Side-chain changes in a nanobody against Legionella creatinine amidohydrolase

The target is creatinine amidohydrolase from Legionella: MGSGIRMAEVSWPVIEQAFAANLPLIIPLGAGCKEHGLHLPMNTDLILAEYLAAWAIQHYPVLIAPTVQYSFFPSFSEYPGSATLSYEVAVNFFVDICTSWHQQGAKQFYVLNTGISTNQVLFEAAKRLENKAISFNYCDFSEVHNHPEIKGITKQKIGTHADELETSLILYIKPEMVDLMKAKPEENAAFPGPLTRNIEANDKTISVTGAWGNPTLATREKGKIVMKLLLEMLKKDFSRYFRL

The starting nanobody, numbered sequentially along its chain like the target, is: EVQLVESGGGVVQPGGSLRLSCAASGFPLRYYVMYWYRQAAGIERELIAAIGILGGTYYVDSVKGRFTISRDNSENTMYLQMNSLRAEDTGLYYCARKPYGDEFGYIGAKYVDSWGQGTLVTVSS

A model of the two together, with the target as the first chain:
């Protein structure tokens, strides 16, 4: 018997009771259409966000909102299908939905964030919601790169996108969506500009495939380790913010 | 409120070294692509170095191998280590932030939303 409730799958009186019981409202955030190289699907972030939401439902008395599939990721605009919201639209989206639910009785919000550029969006949304006295928190998955156990298993030289670690995660949670035969190393020098297919560029990070890193080094066992650490981070946050 | 404060400028002889600092407040520095620009007399500000969210770096050719950009997220501070200084490195050095938070921000100065006050570096004998 699961502890959590998917808001979209119940009628409003169930949600009313959950708000009255002060259940935390979890908002999964995972791009539904963002390039991830040749070997991962456009919905890779959504796959991860839904896995984390399913984990949260199974273990905690929380509400799960519908997954947010569109957000701010401008670096991938050269790869067709990768549509980004503007920064201000992405920020206001979170401010508006949380304000609306707070007026109905929701007290505590938490975003299961699977992106890096979305951290800036969520930081600003948190500031604006704090000015309204609304509790809003989120996870920063980039912190996993700093963990000693991750540094110990990582063999790629450089990269953070559709790379060794992200590909390993999907191999662990949904291996049928990974085509390792299409994976290629893209360990090119980083620039603070967007990714580009233009091999003559000298001011952007070159990636013919759209990956940045070395996905050929990915394994299911690495994915299990990364997932363990992500779940430990979430357990800490749920204990810290919700006393769960 | 966003604030950027540069320090560490001074007078140094050719071949010398300086370390510049940029203390940031009002935002977590790690969420933004950060830049160092310089402005010599009578010249527009020019980008000289940048650091991305996950540590990727960029340098213009004139400073590659001599300058190193870095940051300390716990101090919310960015640095520019300048070695083998030359007379043409003389100028006001500014740190800057762009509004976009991914590791691949745009390089052009017109997209900068926050500047520091500048710190003067003079390379002379």
């Amino acid at each position: 018997m699961g502890s959590g409730i998917r808001m979209a799958e119940v009628s409003w009186p169930v949600i009313e009771q959950a708000f009255a019981a002060n259940l935390p409202l979890i908002i999964p955030l995972g791009a539904g259409c963002k390039e991830h190289g040749l070997h991962l699907p456009m919905n890779t972030d959504l796959i991860l966000a839904e896995y984390l939401a399913a984990w949260a439902i199974q273990h905690y008395p929380v509400l799960i909102a519908p997954t947010v599939q569109y957000s701010f990721f401008p670096s991938f605009s050269e790869y067709p299908g990768s549509a980004t919201l503007s920064y201000e639209v992405a920020v206001n989206f979170f401010v508006d939905i949380c304000t609306s639910w707070h007026q109905q009785g929701a007290k505590q919000f938490y975003v299961l964030n699977t992106g890096i550029s979305t951290n800036q969006v969520l930081f600003e949304a948190a500031k604006r919601l704090e000015n309204k006295a609304i509790s809003f928190n989120y996870c920063d998955f980039s912190e996993v790169h700093n963990h000693p156990e991750i540094k110990g298993i990582t063999k790629q030289k450089i990269g953070t996108h559709a790379d060794e670690l992200e590909t390993s995660l999907i191999l662990y949670i949904k291996p049928e969506m990974v085509d390792l035969m299409k994976a290629k190393p893209e360990e090119n020098a980083a620039f603070p500009g967007p990714l580009t297919r233009n091999i003559e560029a000298n001011d952007k990070t070159i990636s013919v495939t759209g990956a940045w890193g070395n996905p050929t080094l990915a394994t299911r066992e690495k994915g299990k380790i990364v997932m363990k650490l992500l779940l430990e981070m979430l357990k800490k946050d749920f204990s810290r913010y919700f006393r769960l | 409120e966003v604030q950027l404060v540069e320090s560490g400028g001074g007078v140094v002889q050719p071949g010398g070294s300086l370390r510049l600092s940029c203390a940031a407040s009002g935002f977590p520095l790690r969420y933004y692509v950060m830049y160092w620009y310089r402005q010599a007399a009578g010249i527009e500000r020019e980008l000289i170095a940048a650091i991305g969210i996950l540590g990727g770096t960029y340098y213009v050719d004139s400073v590659k191998g001599r300058f190193t950009i870095s940051r300390d997220n716990s101090e919310n501070t960015m640095y520019l280590q300048m070695n083998s200084l030359r007379a043409e490195d003389t100028g006001l050095y500014y740190c800057a932030r762009k509004p976009y938070g991914d590791e691949f921000g745009y390089i052009g100065a017109k997209y900068v939303d926050s500047w520091g006050q500048g710190t003067l570096v003079t390379v002379s004998s």

Every statement about binding is a prediction drawn from a modelled interface, so structures and outcomes alike are computed rather than measured.

Round 1 applies V33T, I53P, P99K and V112I to the starting design, which serves as the first reference, and is predicted to be neutral. The binder's Thr33 sits closer to target Pro192 than valine did, while Pro53 gives up the hydrophobic contact that isoleucine made with target Ile116. Gain and loss may cancel, as the other two positions stay off the interface. The changes are not kept.

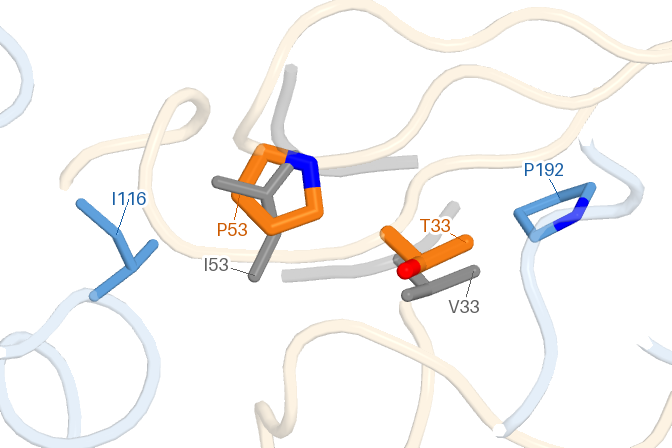
I53P and V33T beside target Ile116 and Pro192, with old side chains in gray, new ones in orange and target residues in blue. Dashes in these pictures mark polar contacts in a single prediction; the text follows the consensus of the predictions, so the two can differ.

Round 2 combines R30K, Y31E, Y58M and D102Q, which are predicted to be highly damaging. The model cannot place this variant reliably. In the reference, binder Arg30 forms salt bridges with target Asp140 and Glu143, and binder Tyr31 lies against target Asn119 and Phe123 while hydrogen bonding to Tyr138. Replacing that ring with a negative charge near an acidic patch is one plausible cause.

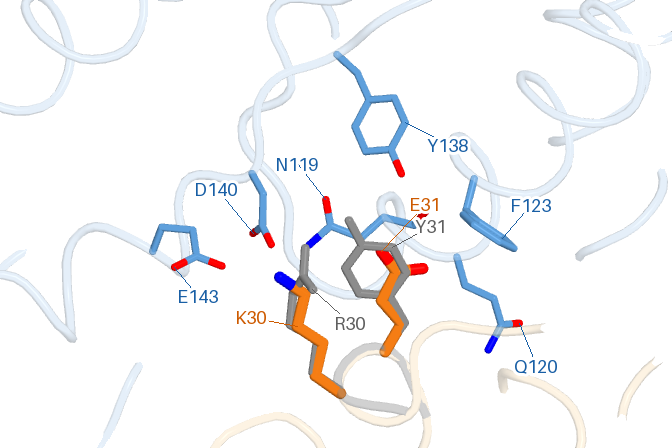
Y31E and R30K laid onto the reference pose, with target Phe123, Tyr138, Asp140 and Glu143.

Round 3 pairs I53P with A109K and is predicted to be beneficial. Binder Pro53 only grazes target Ile116 and binder Lys109 has no stable partner, although Phe104 in CDR3 gains an aromatic contact with target Phe76. The changed residues' own contacts do not explain the improvement. This variant becomes the reference.

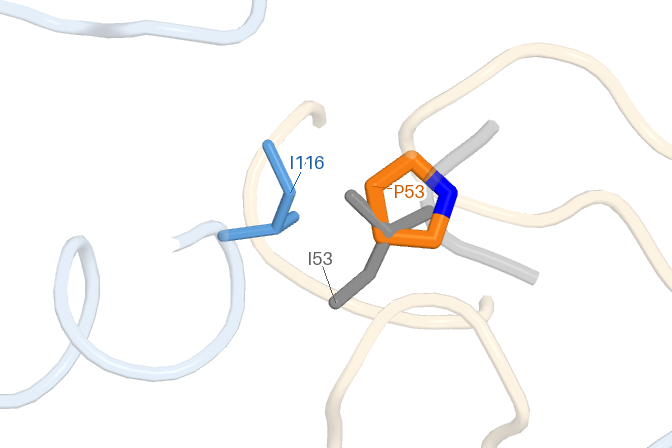
I53P beside target Ile116.

Round 4 introduces Y32R, Y58F, Y100K and E103L, and predicted affinity is lower. Binder positions 32 and 58 keep their partners, but Lys100 moves to target Tyr87, leaving the Phe72 and Pro74 rings that tyrosine covered. Binder Leu103 lacks the glutamate's contact with target Ile116. The nanobody also shifts, pulling its Leu54 away from target Ser142, His145 and Thr160, so lost packing at several sites may be responsible.

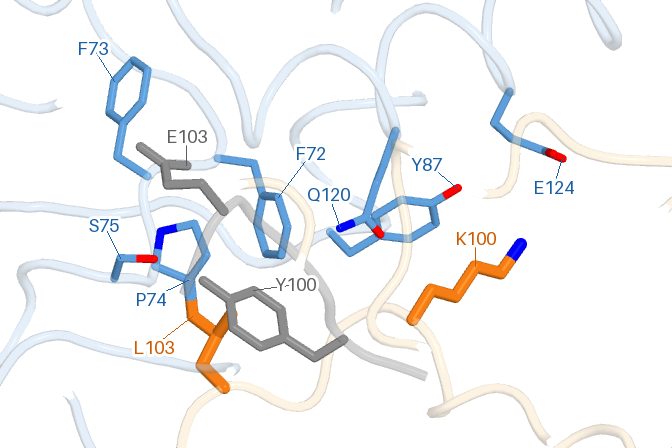
Y100K and E103L, with target Phe72, Pro74, Tyr87 and Gln120.

In round 5, F27L, Y58A, Y100S and I107P are together predicted to be harmful. Binder Ala58 still reaches target Phe191 but loses Pro192, and binder Ser100 only skims target Phe72 and Pro74. A new contact between binder Pro107 and target Asp203 apparently cannot make up for removing two broad rings from these nonpolar surfaces.

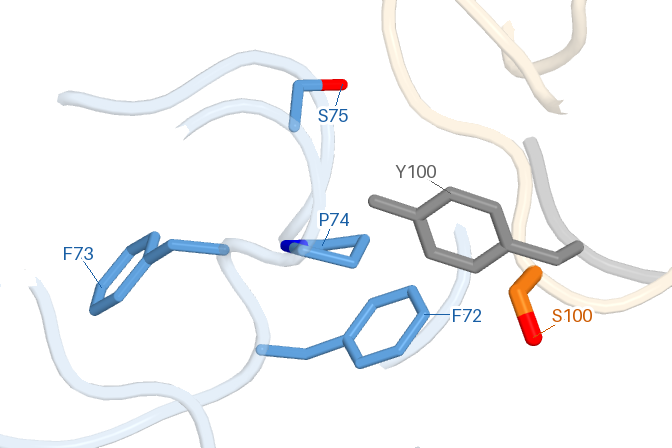
Y100S beside target Phe72, Phe73, Pro74 and Ser75.

Round 6 makes P28M, Y32R, Y58N and Y106N, giving a variant far less likely to bind, by the model. No dependable complex emerges. The changes remove three binder tyrosines, including those resting on target Gln120 and on Phe191 and Pro192, along with the proline against target Phe123. The combined loss of ring surface is a possible explanation.

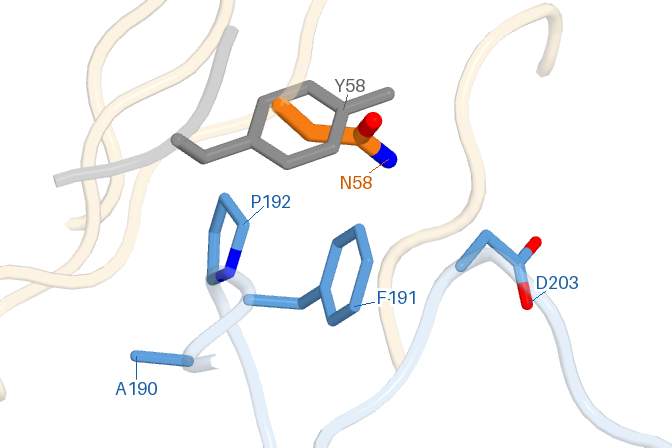
Y58N, with target Ala190, Phe191, Pro192 and Asp203.

Round 7 tests P28T and I107V, a pair predicted to be strongly deleterious. Again the binding geometry is uncertain. Binder Ile107 has no lasting contact in the reference, so suspicion falls on Pro28, which meets target Phe123 and may also hold CDR1 in shape. Neither change is tested alone.

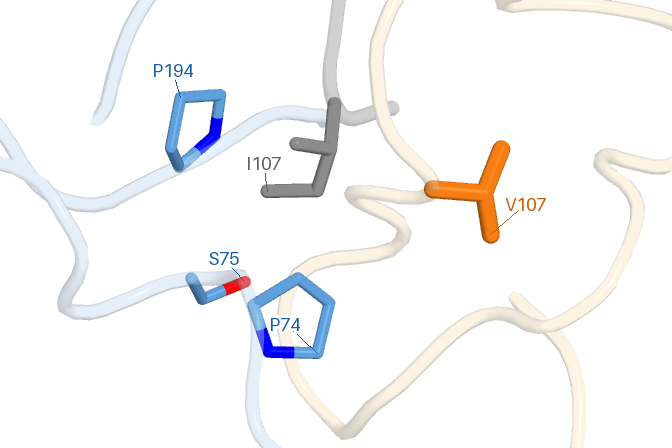
I107V, with target Pro74, Ser75 and Pro194.

Round 8 brings G52I, G56D, P99K and Y106V to the round 3 reference and is predicted to be advantageous. Two CDR2 glycines without partners acquire side chains: Ile52 lies against target Pro192 and Trp212, and Asp56 against target Ile158 and Trp212. Binder Lys99 stays clear of the target, and Val106, like the tyrosine before it, touches only lightly. The pose adjusts and sheds contacts with target Phe72 and Ser75, but filling space beside Trp212 may outweigh this. All four changes enter the reference.

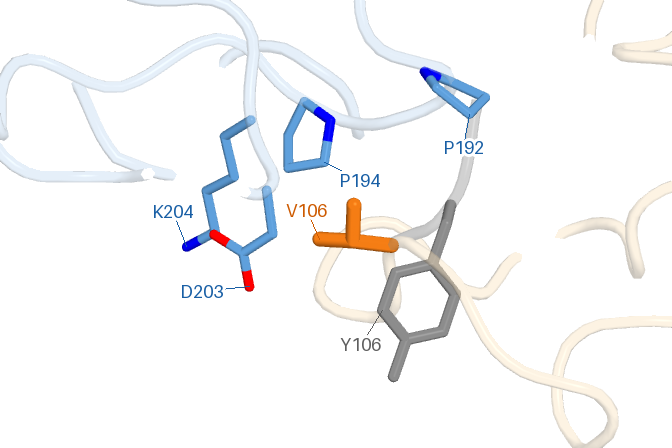
Y106V near target Pro192, Pro194, Asp203 and Lys204.

With Y32F, I52P, Y58Q and Y100F in round 9, predicted affinity is much lower. Binder Phe32 retains target Gln120, and binder Phe100 reaches target Phe72. CDR2 fares differently as the nanobody moves: its Pro52 loses target Pro192 and Trp212, its Gln58 slips from target Phe191 and Pro192 to Ala190, and its Ala50 also leaves Pro192. Uncovering this hydrophobic loop probably contributes.

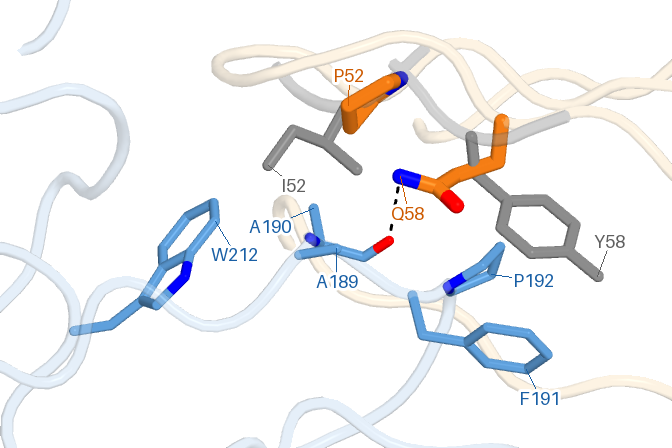
Y58Q and I52P, with target Ala190, Phe191, Pro192 and Trp212.

Round 10 tries G26D, P28Y, I52W and Y100L, which are predicted to be very harmful. The model finds no trustworthy arrangement, so new contacts cannot be read. Tryptophan may be too bulky for the space by target Pro192 and Trp212, and the binder again loses its proline against target Phe123.

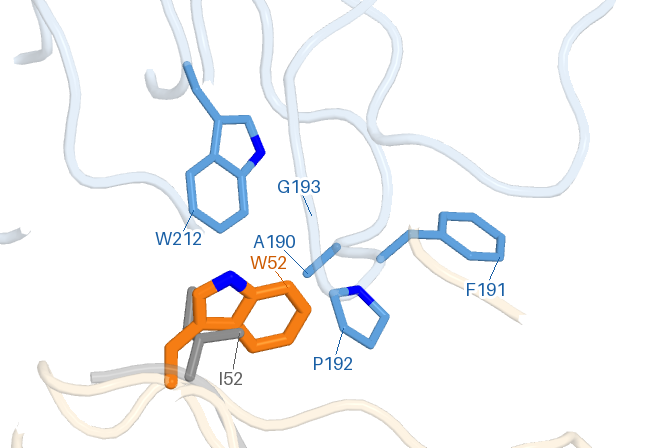
I52W, with target Phe191, Pro192, Gly193 and Trp212.

Round 11 introduces V33T, K98A, V106Y and I107L, and the set is predicted to be strongly beneficial. In a shifted pose, binder Tyr106 and Leu107 both form main-chain hydrogen bonds with the backbone of target Pro192. The tyrosine also hydrogen bonds to target Ser75 and rests on Pro194. Binder positions 33, 35, 50 and 98 all lose contact with Pro192, suggesting that CDR3 takes over the hold on this loop. Tyr106 made only glancing contact before round 8, so its new role probably depends on the surrounding changes. This variant is the new reference.

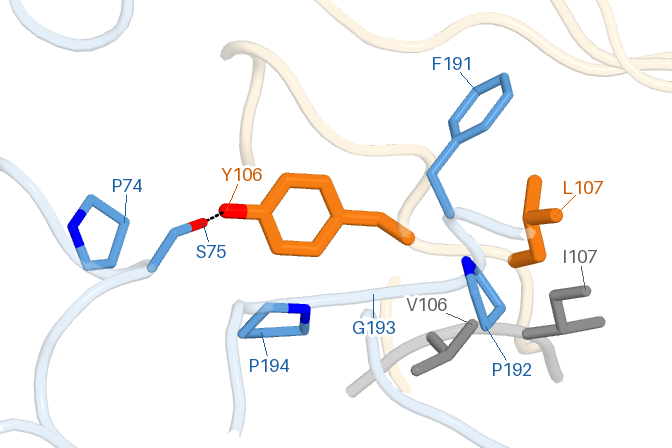
V106Y and I107L, with the old binder laid onto the new pose near target Ser75, Phe191, Pro192 and Pro194.

Round 12 combines P28M, E103Y, Y106G and K110H and is predicted to be deleterious. Binder Met28 still meets target Phe123, while binder Tyr103 keeps target Ile116 and Thr160 but loses Trp212. Glycine at 106 preserves the backbone bond to target Pro192 but loses Ser75 and Pro194. The shorter, mostly uncharged His110 cannot sustain the lysine's salt bridge with target Asp203. Any of these losses could contribute.

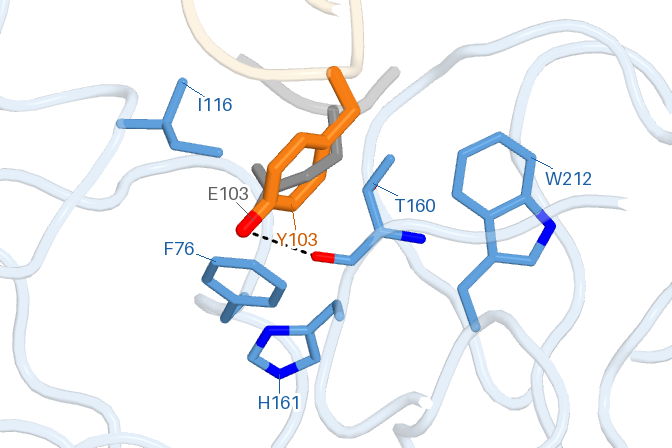
E103Y among target Phe76, Ile116, Thr160, His161 and Trp212.

In round 13, Y32N, Y100T, F104L and Y106F leave the nanobody less likely to bind, by the model. Its Phe104 had filled a pocket lined by target Ser75, Phe76, Gly193, Leu195, Thr205 and Trp212, whereas leucine merely brushes Pro194. As the pose moves, binder Phe106 loses both the Ser75 and the Pro192 hydrogen bonds to the target. Binder Thr100 leaves target Phe72 and Pro74, and Asn32 scarcely reaches target Gln120, so the cost may be widely shared.

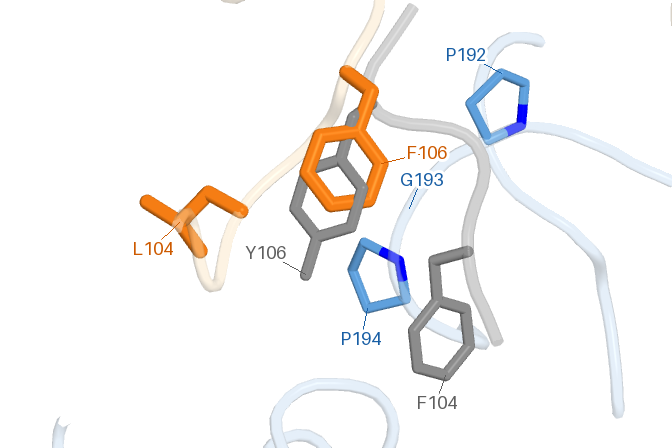
F104L and Y106F, with the old binder laid onto the new pose beside target Pro192, Gly193 and Pro194.

Round 14 makes F27S, Y31H, D102S and F104A, which are predicted to be tolerated, with no clear gain. Binder His31 and Ser102 preserve the hydrogen bonds to target Tyr138 and Ser75, respectively. Ala104 largely vacates its pocket, and CDR3 loses backbone bonds from positions 105 and 106. New CDR2 packing against target Trp212, Ile116 and Ile158 may compensate. The reference is unchanged.

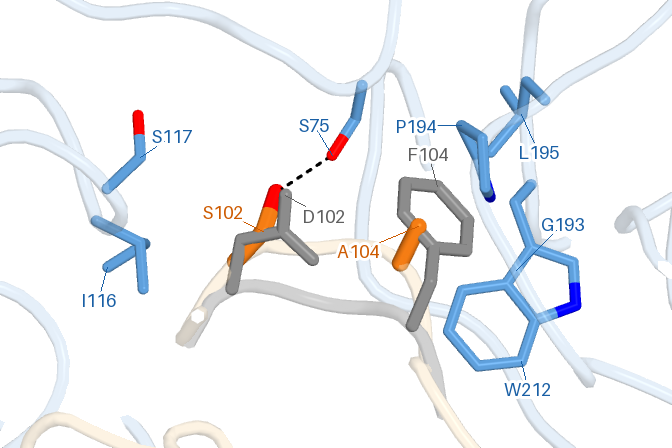
F104A and D102S, with target Ser75, Ser117, Gly193, Leu195 and Trp212.

Round 15 pairs K99E with F104Y and is predicted to be damaging. Binder Glu99 keeps the backbone hydrogen bond to target Gln120, and Tyr104 meets the same pocket residues as phenylalanine, so the contacts do not account for the result. The charge reversal or the burial of a hydroxyl could be responsible.

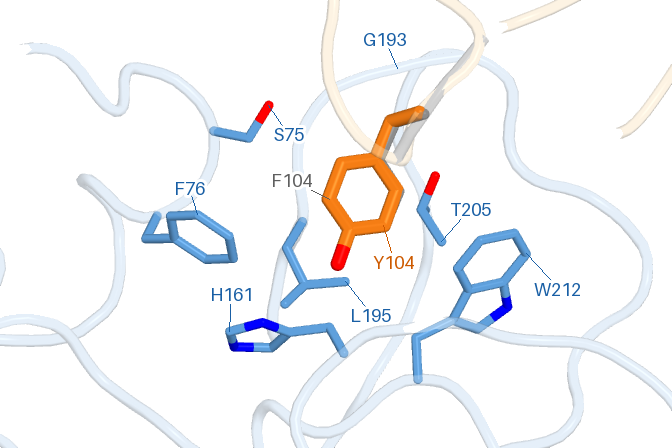
F104Y among target Ser75, Phe76, Leu195, Thr205 and Trp212.

The best design overall comes from round 11, with predicted affinity far above that of the start. It carries V33T, G52I, I53P, G56D, K98A, P99K, I107L and A109K, with Tyr106 restored.

Its sequence is: EVQLVESGGGVVQPGGSLRLSCAASGFPLRYYTMYWYRQAAGIERELIAAIIPLGDTYYVDSVKGRFTISRDNSENTMYLQMNSLRAEDTGLYYCARAKYGDEFGYLGKKYVDSWGQGTLVTVSS

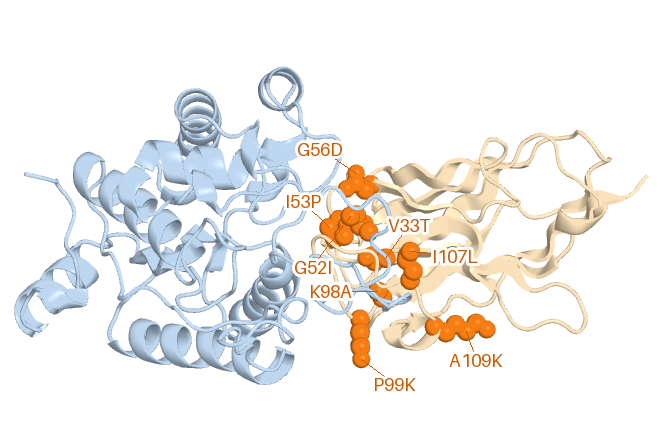
The final complex, with the target in pale blue, the binder in pale orange and side chains that differ from the start as orange spheres.

The predictions favor a binder that grips the target loop from Phe191 to Pro194. Binder residues 105 to 107 pair with its backbone, Tyr106 supplies a ring for target Pro194 and a hydrogen bond to Ser75, and side chains in place of glycine at 52 and 56 cover target Phe191. Nearby, the model favors a positive Lys110 opposite target Asp203, a hydrophobic Leu54 against target Ile116 and an aromatic Tyr100 over target Phe72 and Pro74. Binder Phe104 fits the pocket by target Phe76 and Trp212, although alanine is tolerated in one combination. In CDR1, the preferred arrangement places Pro28 against target Phe123, Arg30 by target Glu143 and a hydrogen-bonding ring at 31 beside target Tyr138.

The predictions argue against an acid at binder position 31, proline or tryptophan at 52, and stripping Tyr106 of its side chain once it is engaged. Every variant that replaces binder Pro28, Tyr32, Tyr58 or Tyr100 also has lower predicted affinity. Those changes always come with others, so keeping these residues is the cautious choice, though none is shown to be essential by itself.